Student: The starting design is an antibody Fv against an SH3 beta-barrel fold-containing protein from Xanthocytophaga. How does it sit?

Target: MKALSNFRLLVMQKAWNLVKETGITLAQALKDAWALVKLQAVKALMKLGAVLVTFRKVDGTVTTRKATRKMDLIPAEKHPKYPARENEYIWVLPFFDTEKQAWRSLKAENLISFSIL

Starting design: VH: QVQLVQSGAEVKKPGSSVKVSCKASGYTFSGYAISWVRQAPGQGLEWIGGIIPVFDNTNYNAKFQGRVTITVDKSTTTAYMELSSLRSEDTAVYFCARGKDKYRIDYFAVWGQGTTVTVSS VL: DIQMTQSPSSLSASVGDRVTITCKASQSIEDDLAWYQQKPGKAPKFLIYAASKLASGVPDRFSGSGSGTDFTLTISSLQPEDFATYFCQQSDGGLFTFGQGTKLEIK

The two are predicted to dock like this:
Amino acid sequence: MKALSNFRLLVMQKAWNLVKETGITLAQALKDAWALVKLQAVKALMKLGAVLVTFRKVDGTVTTRKATRKMDLIPAEKHPKYPARENEYIWVLPFFDTEKQAWRSLKAENLISFSIL
Amino acid sequence: QVQLVQSGAEVKKPGSSVKVSCKASGYTFSGYAISWVRQAPGQGLEWIGGIIPVFDNTNYNAKFQGRVTITVDKSTTTAYMELSSLRSEDTAVYFCARGKDKYRIDYFAVWGQGTTVTVSS
Amino acid sequence: DIQMTQSPSSLSASVGDRVTITCKASQSIEDDLAWYQQKPGKAPKFLIYAASKLASGVPDRFSGSGSGTDFTLTISSLQPEDFATYFCQQSDGGLFTFGQGTKLEIK
Repeated sequence: MKALSNFRLLVMQKAWNLVKETGITLAQALKDAWALVKLQAVKALMKLGAVLVTFRKVDGTVTTRKATRKMDLIPAEKHPKYPARENEYIWVLPFFDTEKQAWRSLKAENLISFSIL
Repeated sequence: QVQLVQSGAEVKKPGSSVKVSCKASGYTFSGYAISWVRQAPGQGLEWIGGIIPVFDNTNYNAKFQGRVTITVDKSTTTAYMELSSLRSEDTAVYFCARGKDKYRIDYFAVWGQGTTVTVSS
Repeated sequence: DIQMTQSPSSLSASVGDRVTITCKASQSIEDDLAWYQQKPGKAPKFLIYAASKLASGVPDRFSGSGSGTDFTLTISSLQPEDFATYFCQQSDGGLFTFGQGTKLEIK
């Protein structure tokens, strides 16, 4: 079973739940579900190492950041005090920008693409 | 018209708990975040935490983690904030606020009227 | 934790003046900053998001600028109804902090 076909099924399931829970159109729910699934994939990858994330800023410009949530790659003084709970960071994902040496957030609606380093 | 209406003022003793409600109307409740923000007398604003109902997604300020629980009742479109082990320093006005955009917990676009909680012996 | 420092803590100005309030983040937050206005006894009012975008219904005499660590709220021609306390807020997903506030008094 291919990973892409698993994502398509997951997206469809999440889209129908969004239609049921919020009453939006299926077309909008599919867009939202894809954004959600992509962000959750990035969240998982960031725990394993550095990820290049490409996203749209509010001013419309596109940027790429070298991002991580792996504590080995983050200076100890910048570590969060408490571990994230299982259901946290669903739509907005904090990440450590390794080049800027600062925490930032990635919004699901703004994510364009990502790649593993 | 988006509206958030909060429960009334509370007077509590140290060591007890308080649960403030926030009834939402005029929008699709499940799709927007509700945050809780407090303001002690003469002081600034302090974010407590927030929830996105459709995802059951909660985020808490670490200062309050372990003492605060944020929940929703989707059937009554009501959010709740419960703060336990109250101290005199918890005396404040507690606000609920809705996020600006679907699914996002940031930018507090619409605010409730506030609920005064007084903690005194 | 990202600390937000506002200056000045208070200021007095006359109707028609140009007023500038600043906010400094302890680390770069890029453009993830909001401004709020609060009148005594009232809930805060949403003014500006993404450092520079006006919220719905906000008069165009209000403007925001900045990115990174240094941000500015400007009122180009102060009106009597602009007497309030102004708060900046960093909008980093999952954890939000406010500046301590700037009280604007009308002379």

Tutor: H: and L: mark the heavy and light chains, target residues have no prefix, and each chain is numbered sequentially. The heavy loops cover helical residues, including L18, T22 and D32, and the loop bearing I90 and W91. The light loops meet V58 and the strand around R104 and S105. All structures and binding outcomes here are computed, not measured.

Student: In trial 1, do H:K102S and L:G94F push affinity up or down?

Tutor: Far down, by prediction. H:K102 in CDR-H3 forms a salt bridge with D32, which serine cannot replace. L:G94 only grazes Y89, and phenylalanine adds considerable bulk. With no reliable pose, neither swap can be singled out. The start remains the current lead.

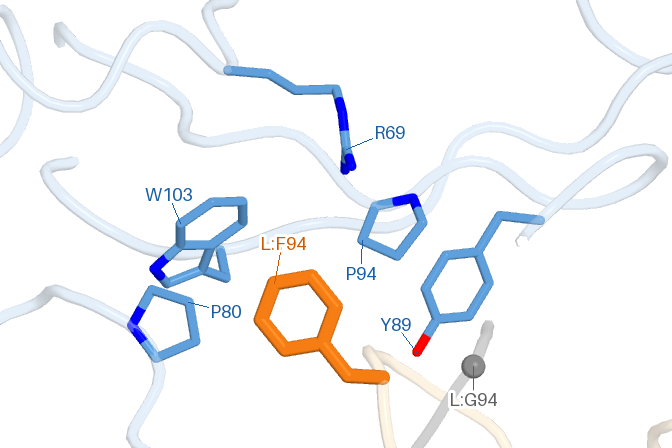
L:G94F near Y89, P94 and W103, with the old residue gray, the new one orange and target residues blue. Each close-up shows one of several predicted models, with close polar atoms joined by dashes; the text goes by what most predictions agree on, which may be fewer bonds.

Student: After L:Q27M and L:G93W, how well does it bind?

Tutor: Much less well, the prediction says. L:Q27 hydrogen-bonds to the W103 backbone, and methionine lacks its amide. The L:G93 backbone bonds to S105, an arrangement tryptophan might disturb, though the new pose is uncertain.

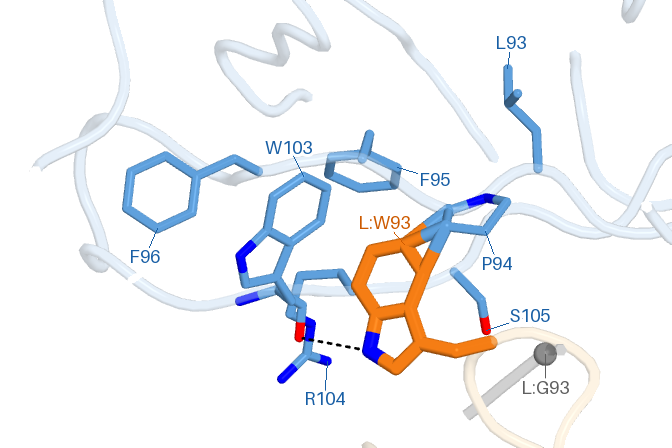
L:G93W with P94, W103, R104 and S105.

Student: Your verdict on H:R104D: tighter, looser or the same?

Tutor: Far looser, as modelled. This CDR-H3 arginine lies against W91, V92 and K107 and pairs with E109. Aspartate is shorter and negative, so it probably sacrifices packing and repels E109.

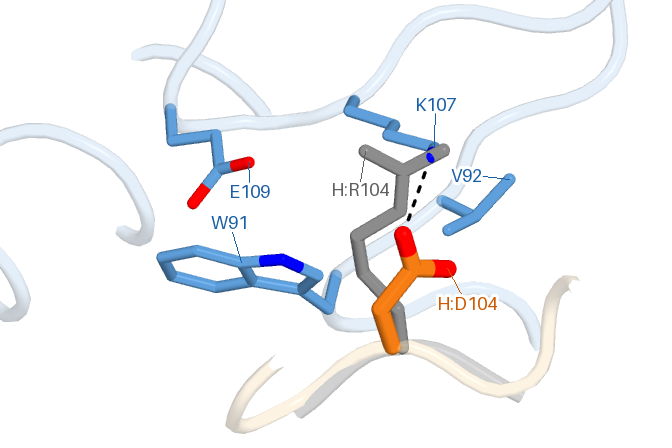
H:R104D with W91, V92, K107 and E109.

Student: Does H:F55M move affinity up or down?

Tutor: Sharply down, in the prediction. The CDR-H2 ring nestles against L36, I90 and W91. Methionine is also hydrophobic, so this patch seems to prefer a broad, rigid ring to a flexible chain.

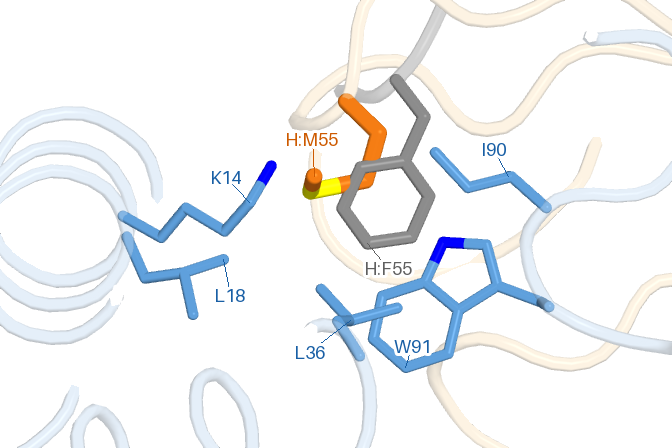
H:F55M with L36, I90 and W91.

Student: How well does it bind after H:Y103N?

Tutor: Much less well, by computation. The CDR-H3 tyrosine contacts L18 and W91 and hydrogen-bonds to D32. Small, polar asparagine probably cannot cover that hydrophobic surface.

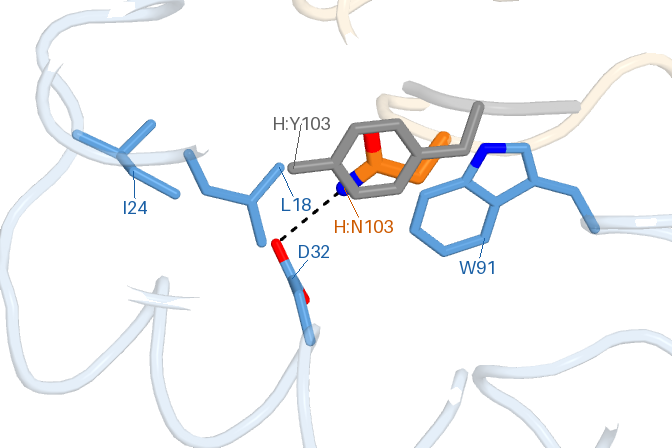
H:Y103N with L18, D32 and W91.

Student: And H:Y103H: tighter, looser or the same?

Tutor: Predicted far looser. Histidine keeps a ring, but a smaller, more polar one that may suit L18 and W91 poorly. No dependable pose confirms this.

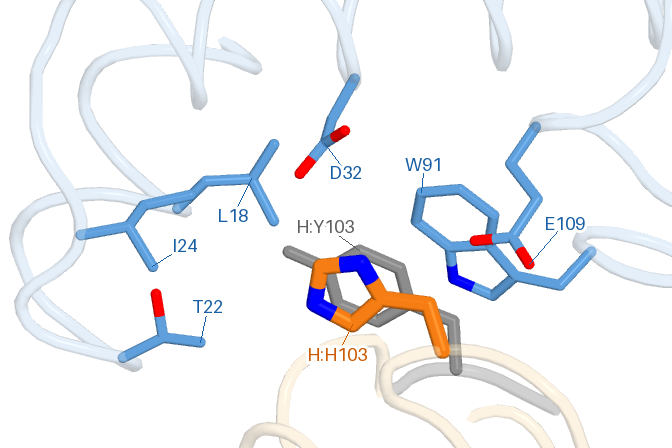
H:Y103H among L18, T22, D32 and W91.

Student: I'd welcome your opinion on H:V54N with L:G93I: up or down?

Tutor: Down, as modelled. H:V54 in CDR-H2 rests on E21 and T22, and asparagine makes that contact more polar. Branched isoleucine may strain the CDR-L3 backbone near S105. Either could be responsible.

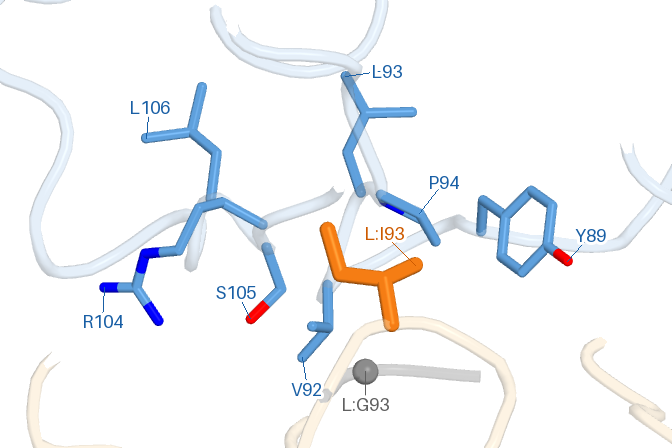
L:G93I near V92, P94 and S105, with the variant overlaid on the earlier pose.

Student: How is binding after H:G31S and L:A50F?

Tutor: Expected to be much weaker. H:G31 in CDR-H1 just brushes T22, while L:A50 in CDR-L2 sits against V58. Both swaps enlarge small residues, so crowding is plausible, but the variant's placement is unresolved.

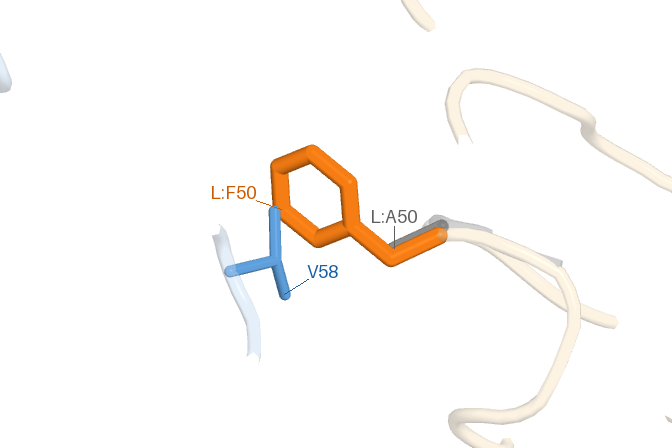
L:A50F beside V58, with the variant overlaid on the earlier pose.

Student: What is the verdict on L:E30R?

Tutor: Far looser, by prediction. This CDR-L1 glutamate forms salt bridges with the target's R65 and R104. Another arginine there presumably turns attraction into repulsion.

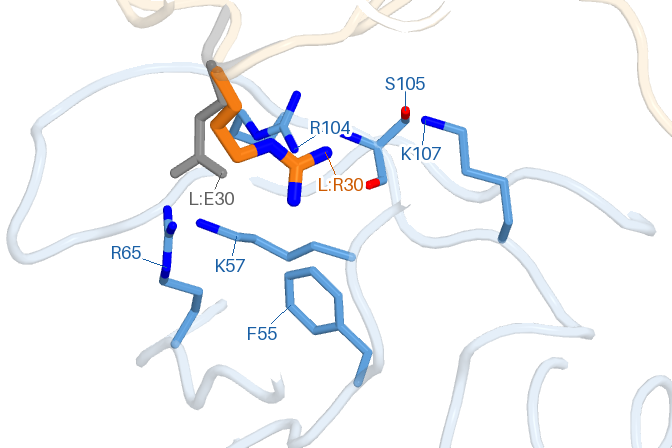
L:E30R near target R65 and R104, with the variant overlaid on the earlier pose.

Student: Which way do H:K102Y and L:A50M push affinity?

Tutor: Down, as computed. Tyrosine lacks the charge that pairs with D32, and methionine needs more room beside V58. Without a trustworthy pose, their shares are unclear.

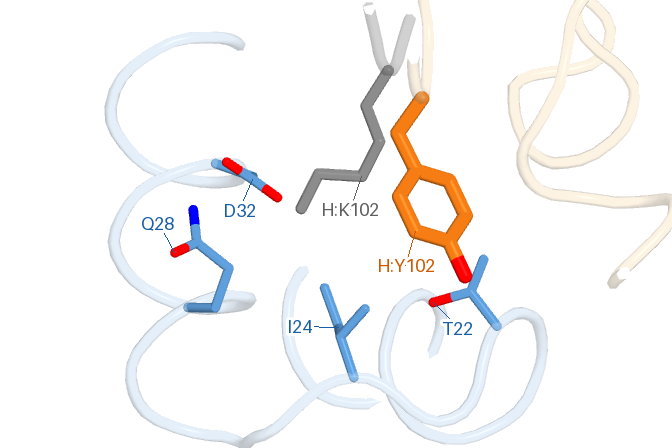
H:K102Y with T22, I24, Q28 and D32.

Student: After H:I105M and L:G93D, how well does it bind?

Tutor: Better, the prediction says, and this becomes the current lead. Neither H:I105 nor H:M105 contacts the target steadily. L:D93 loses glycine's backbone bond to S105 and only skims P94. These contacts don't explain the gain.

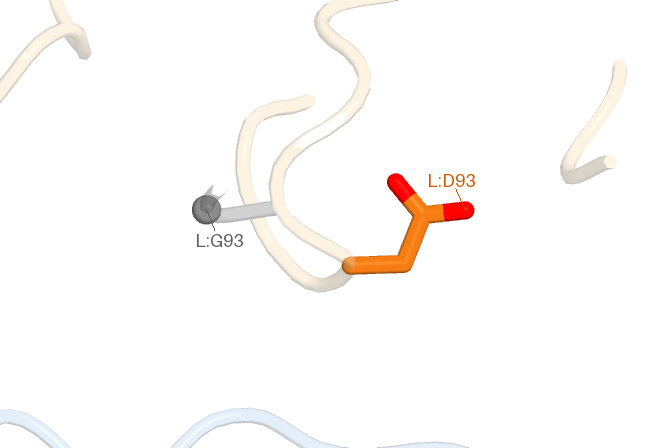
L:G93D, with the old binder overlaid on the new pose and no target residue close enough to draw.

Student: Tighter, looser or the same with H:S30E?

Tutor: Predicted far looser than the current lead. H:S30 in CDR-H1 hydrogen-bonds to E21. Glutamate would bring a longer, negative side chain beside that acid, probably causing repulsion.

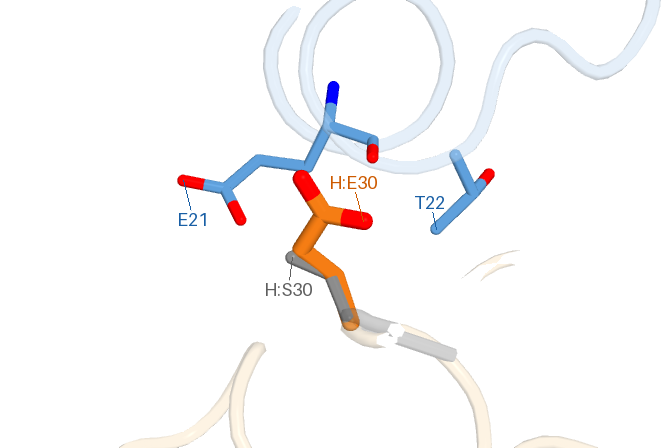
H:S30E near E21 and T22, with the variant overlaid on the earlier pose.

Student: Do L:E30A and L:K53R send affinity up or down?

Tutor: Down, as modelled. L:A30 touches V58 and D59 but gives up the salt bridge to target R104. L:K53 grazes V58, whereas L:R53 finds no steady partner. Some heavy-chain contacts also rearrange. The lost bridge is a plausible cause, consistent with L:E30R, but it isn't isolated.

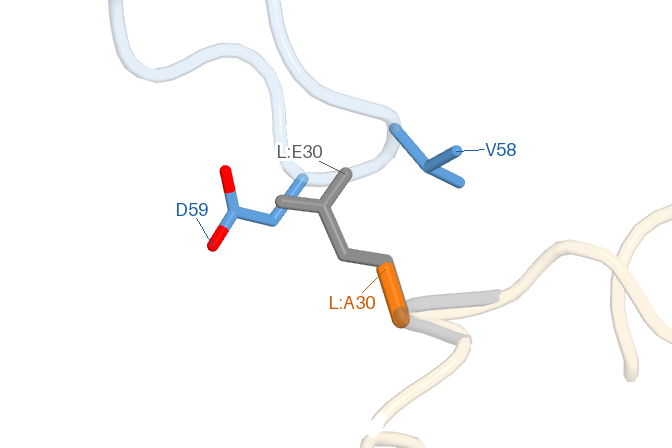
L:E30A near V58 and D59, with the old binder overlaid on the new pose.

Student: How well does it bind with H:Y103L and L:D31Y?

Tutor: Far better, by prediction, so both swaps join the current lead. H:L103 loses tyrosine's bond to D32, keeps L18, and hydrogen-bonds to W91 through its backbone. In CDR-L1, L:Y31 leans on V58, which aspartate hardly reaches.

The pose shifts too: H:I52 meets Y89, H:S30 now bonds to the E21 backbone, and H:N57 trades the N87 backbone for that of E88. Leucine may preserve hydrophobic contact better than asparagine or histidine, but neither swap earns the credit alone.

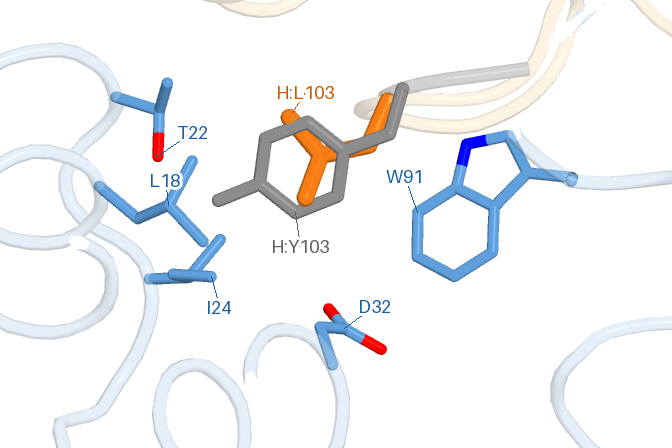
H:Y103L near L18, D32 and W91, with the old binder overlaid on the new pose.

Student: Your verdict on H:T28E with H:K102T?

Tutor: Much looser, as computed. In the current lead, H:T28 rests on T22 and H:K102 bonds to the T22 backbone. Glutamate adds charge at a packing contact, and threonine may lack lysine's reach.

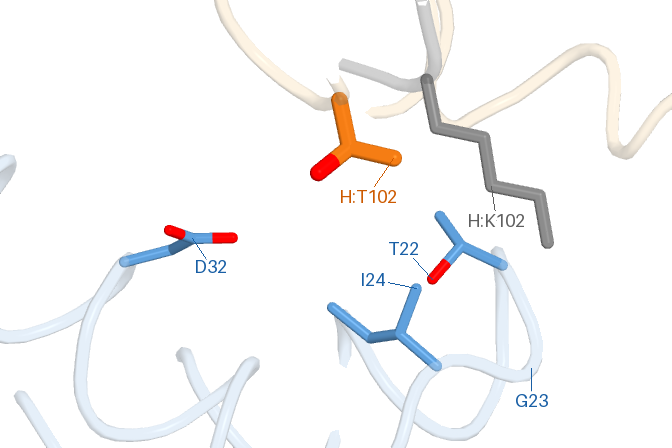
H:K102T with T22, G23, I24 and D32.

Student: Is affinity up or down with H:N57S and H:K102I?

Tutor: Predicted far down. H:N57 in CDR-H2 bonds to the backbones of E88 and I90, which shorter serine may not span. Isoleucine's side chain cannot replace lysine's bond to T22. No clear pose separates these effects.

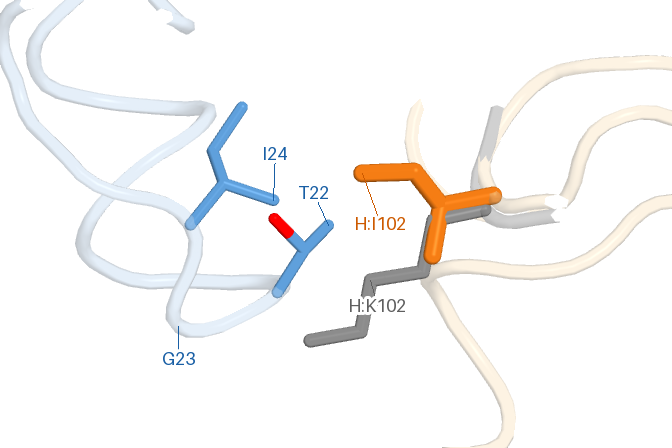
H:K102I near T22, G23 and I24, with the variant overlaid on the earlier pose.

Student: After L:D92Y, how well does it bind?

Tutor: Better, as modelled, making this the current lead. The CDR-L3 aspartate has only glancing contact with V92, S105 and K107. Tyrosine lies against target R104 and S105, and hydrogen-bonds with S105. That fuller engagement of the strand probably explains the gain.

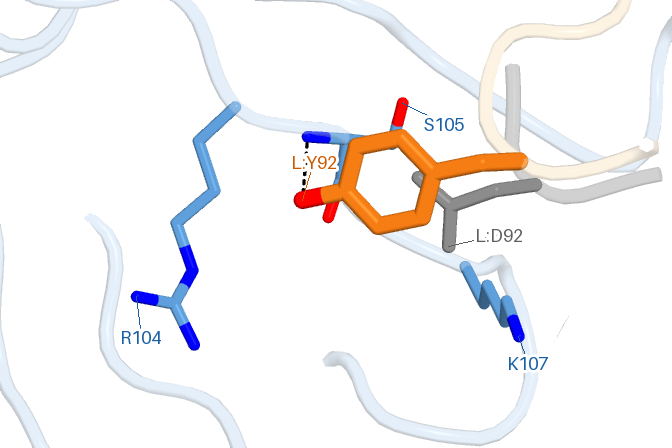
L:D92Y with target R104, S105 and K107.

Student: Which design ranks best overall?

Tutor: The one carrying H:Y103L, H:I105M, L:D31Y, L:D92Y and L:G93D. It is predicted to bind far better than the start, with a confidently modelled interface.

Its sequence: VH: QVQLVQSGAEVKKPGSSVKVSCKASGYTFSGYAISWVRQAPGQGLEWIGGIIPVFDNTNYNAKFQGRVTITVDKSTTTAYMELSSLRSEDTAVYFCARGKDKLRMDYFAVWGQGTTVTVSS VL: DIQMTQSPSSLSASVGDRVTITCKASQSIEYDLAWYQQKPGKAPKFLIYAASKLASGVPDRFSGSGSGTDFTLTISSLQPEDFATYFCQQSYDGLFTFGQGTKLEIK

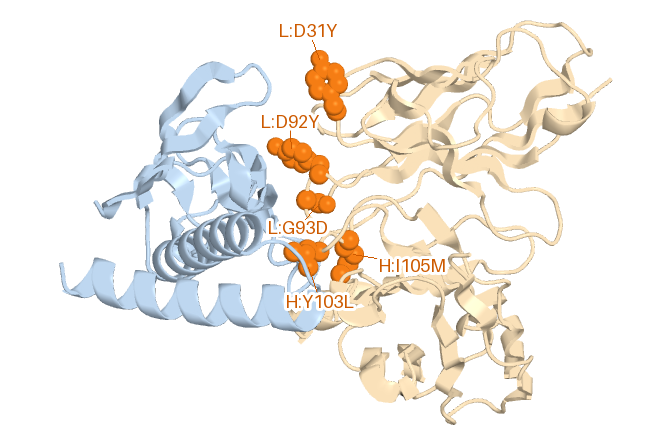
The whole final complex, with the target pale blue, the binder pale orange and side chains differing from the start as orange spheres.

Student: So what does this target want from a binder?

Tutor: The predictions favor hydrophobic cover over L18, L36, I90 and W91, with phenylalanine at H:55 and leucine or tyrosine at H:103. They favor complementary charges, with arginine at H:104 facing E109 and glutamate at L:30 facing target R104. Tyrosine at L:92 suits the strand around S105, and small, neutral serine at H:30 suits E21.

Paired swaps give less certain support for tyrosine at L:31 against V58, for H:M105 together with L:D93, and for keeping H:N57 and H:K102 to bond with the target's backbone.

The predictions argue against reversing those charges, placing an acid at H:30, using methionine at H:55, or putting smaller polar residues at H:103. More tentatively, they disfavor bulky hydrophobic side chains at L:50, L:93 and L:94.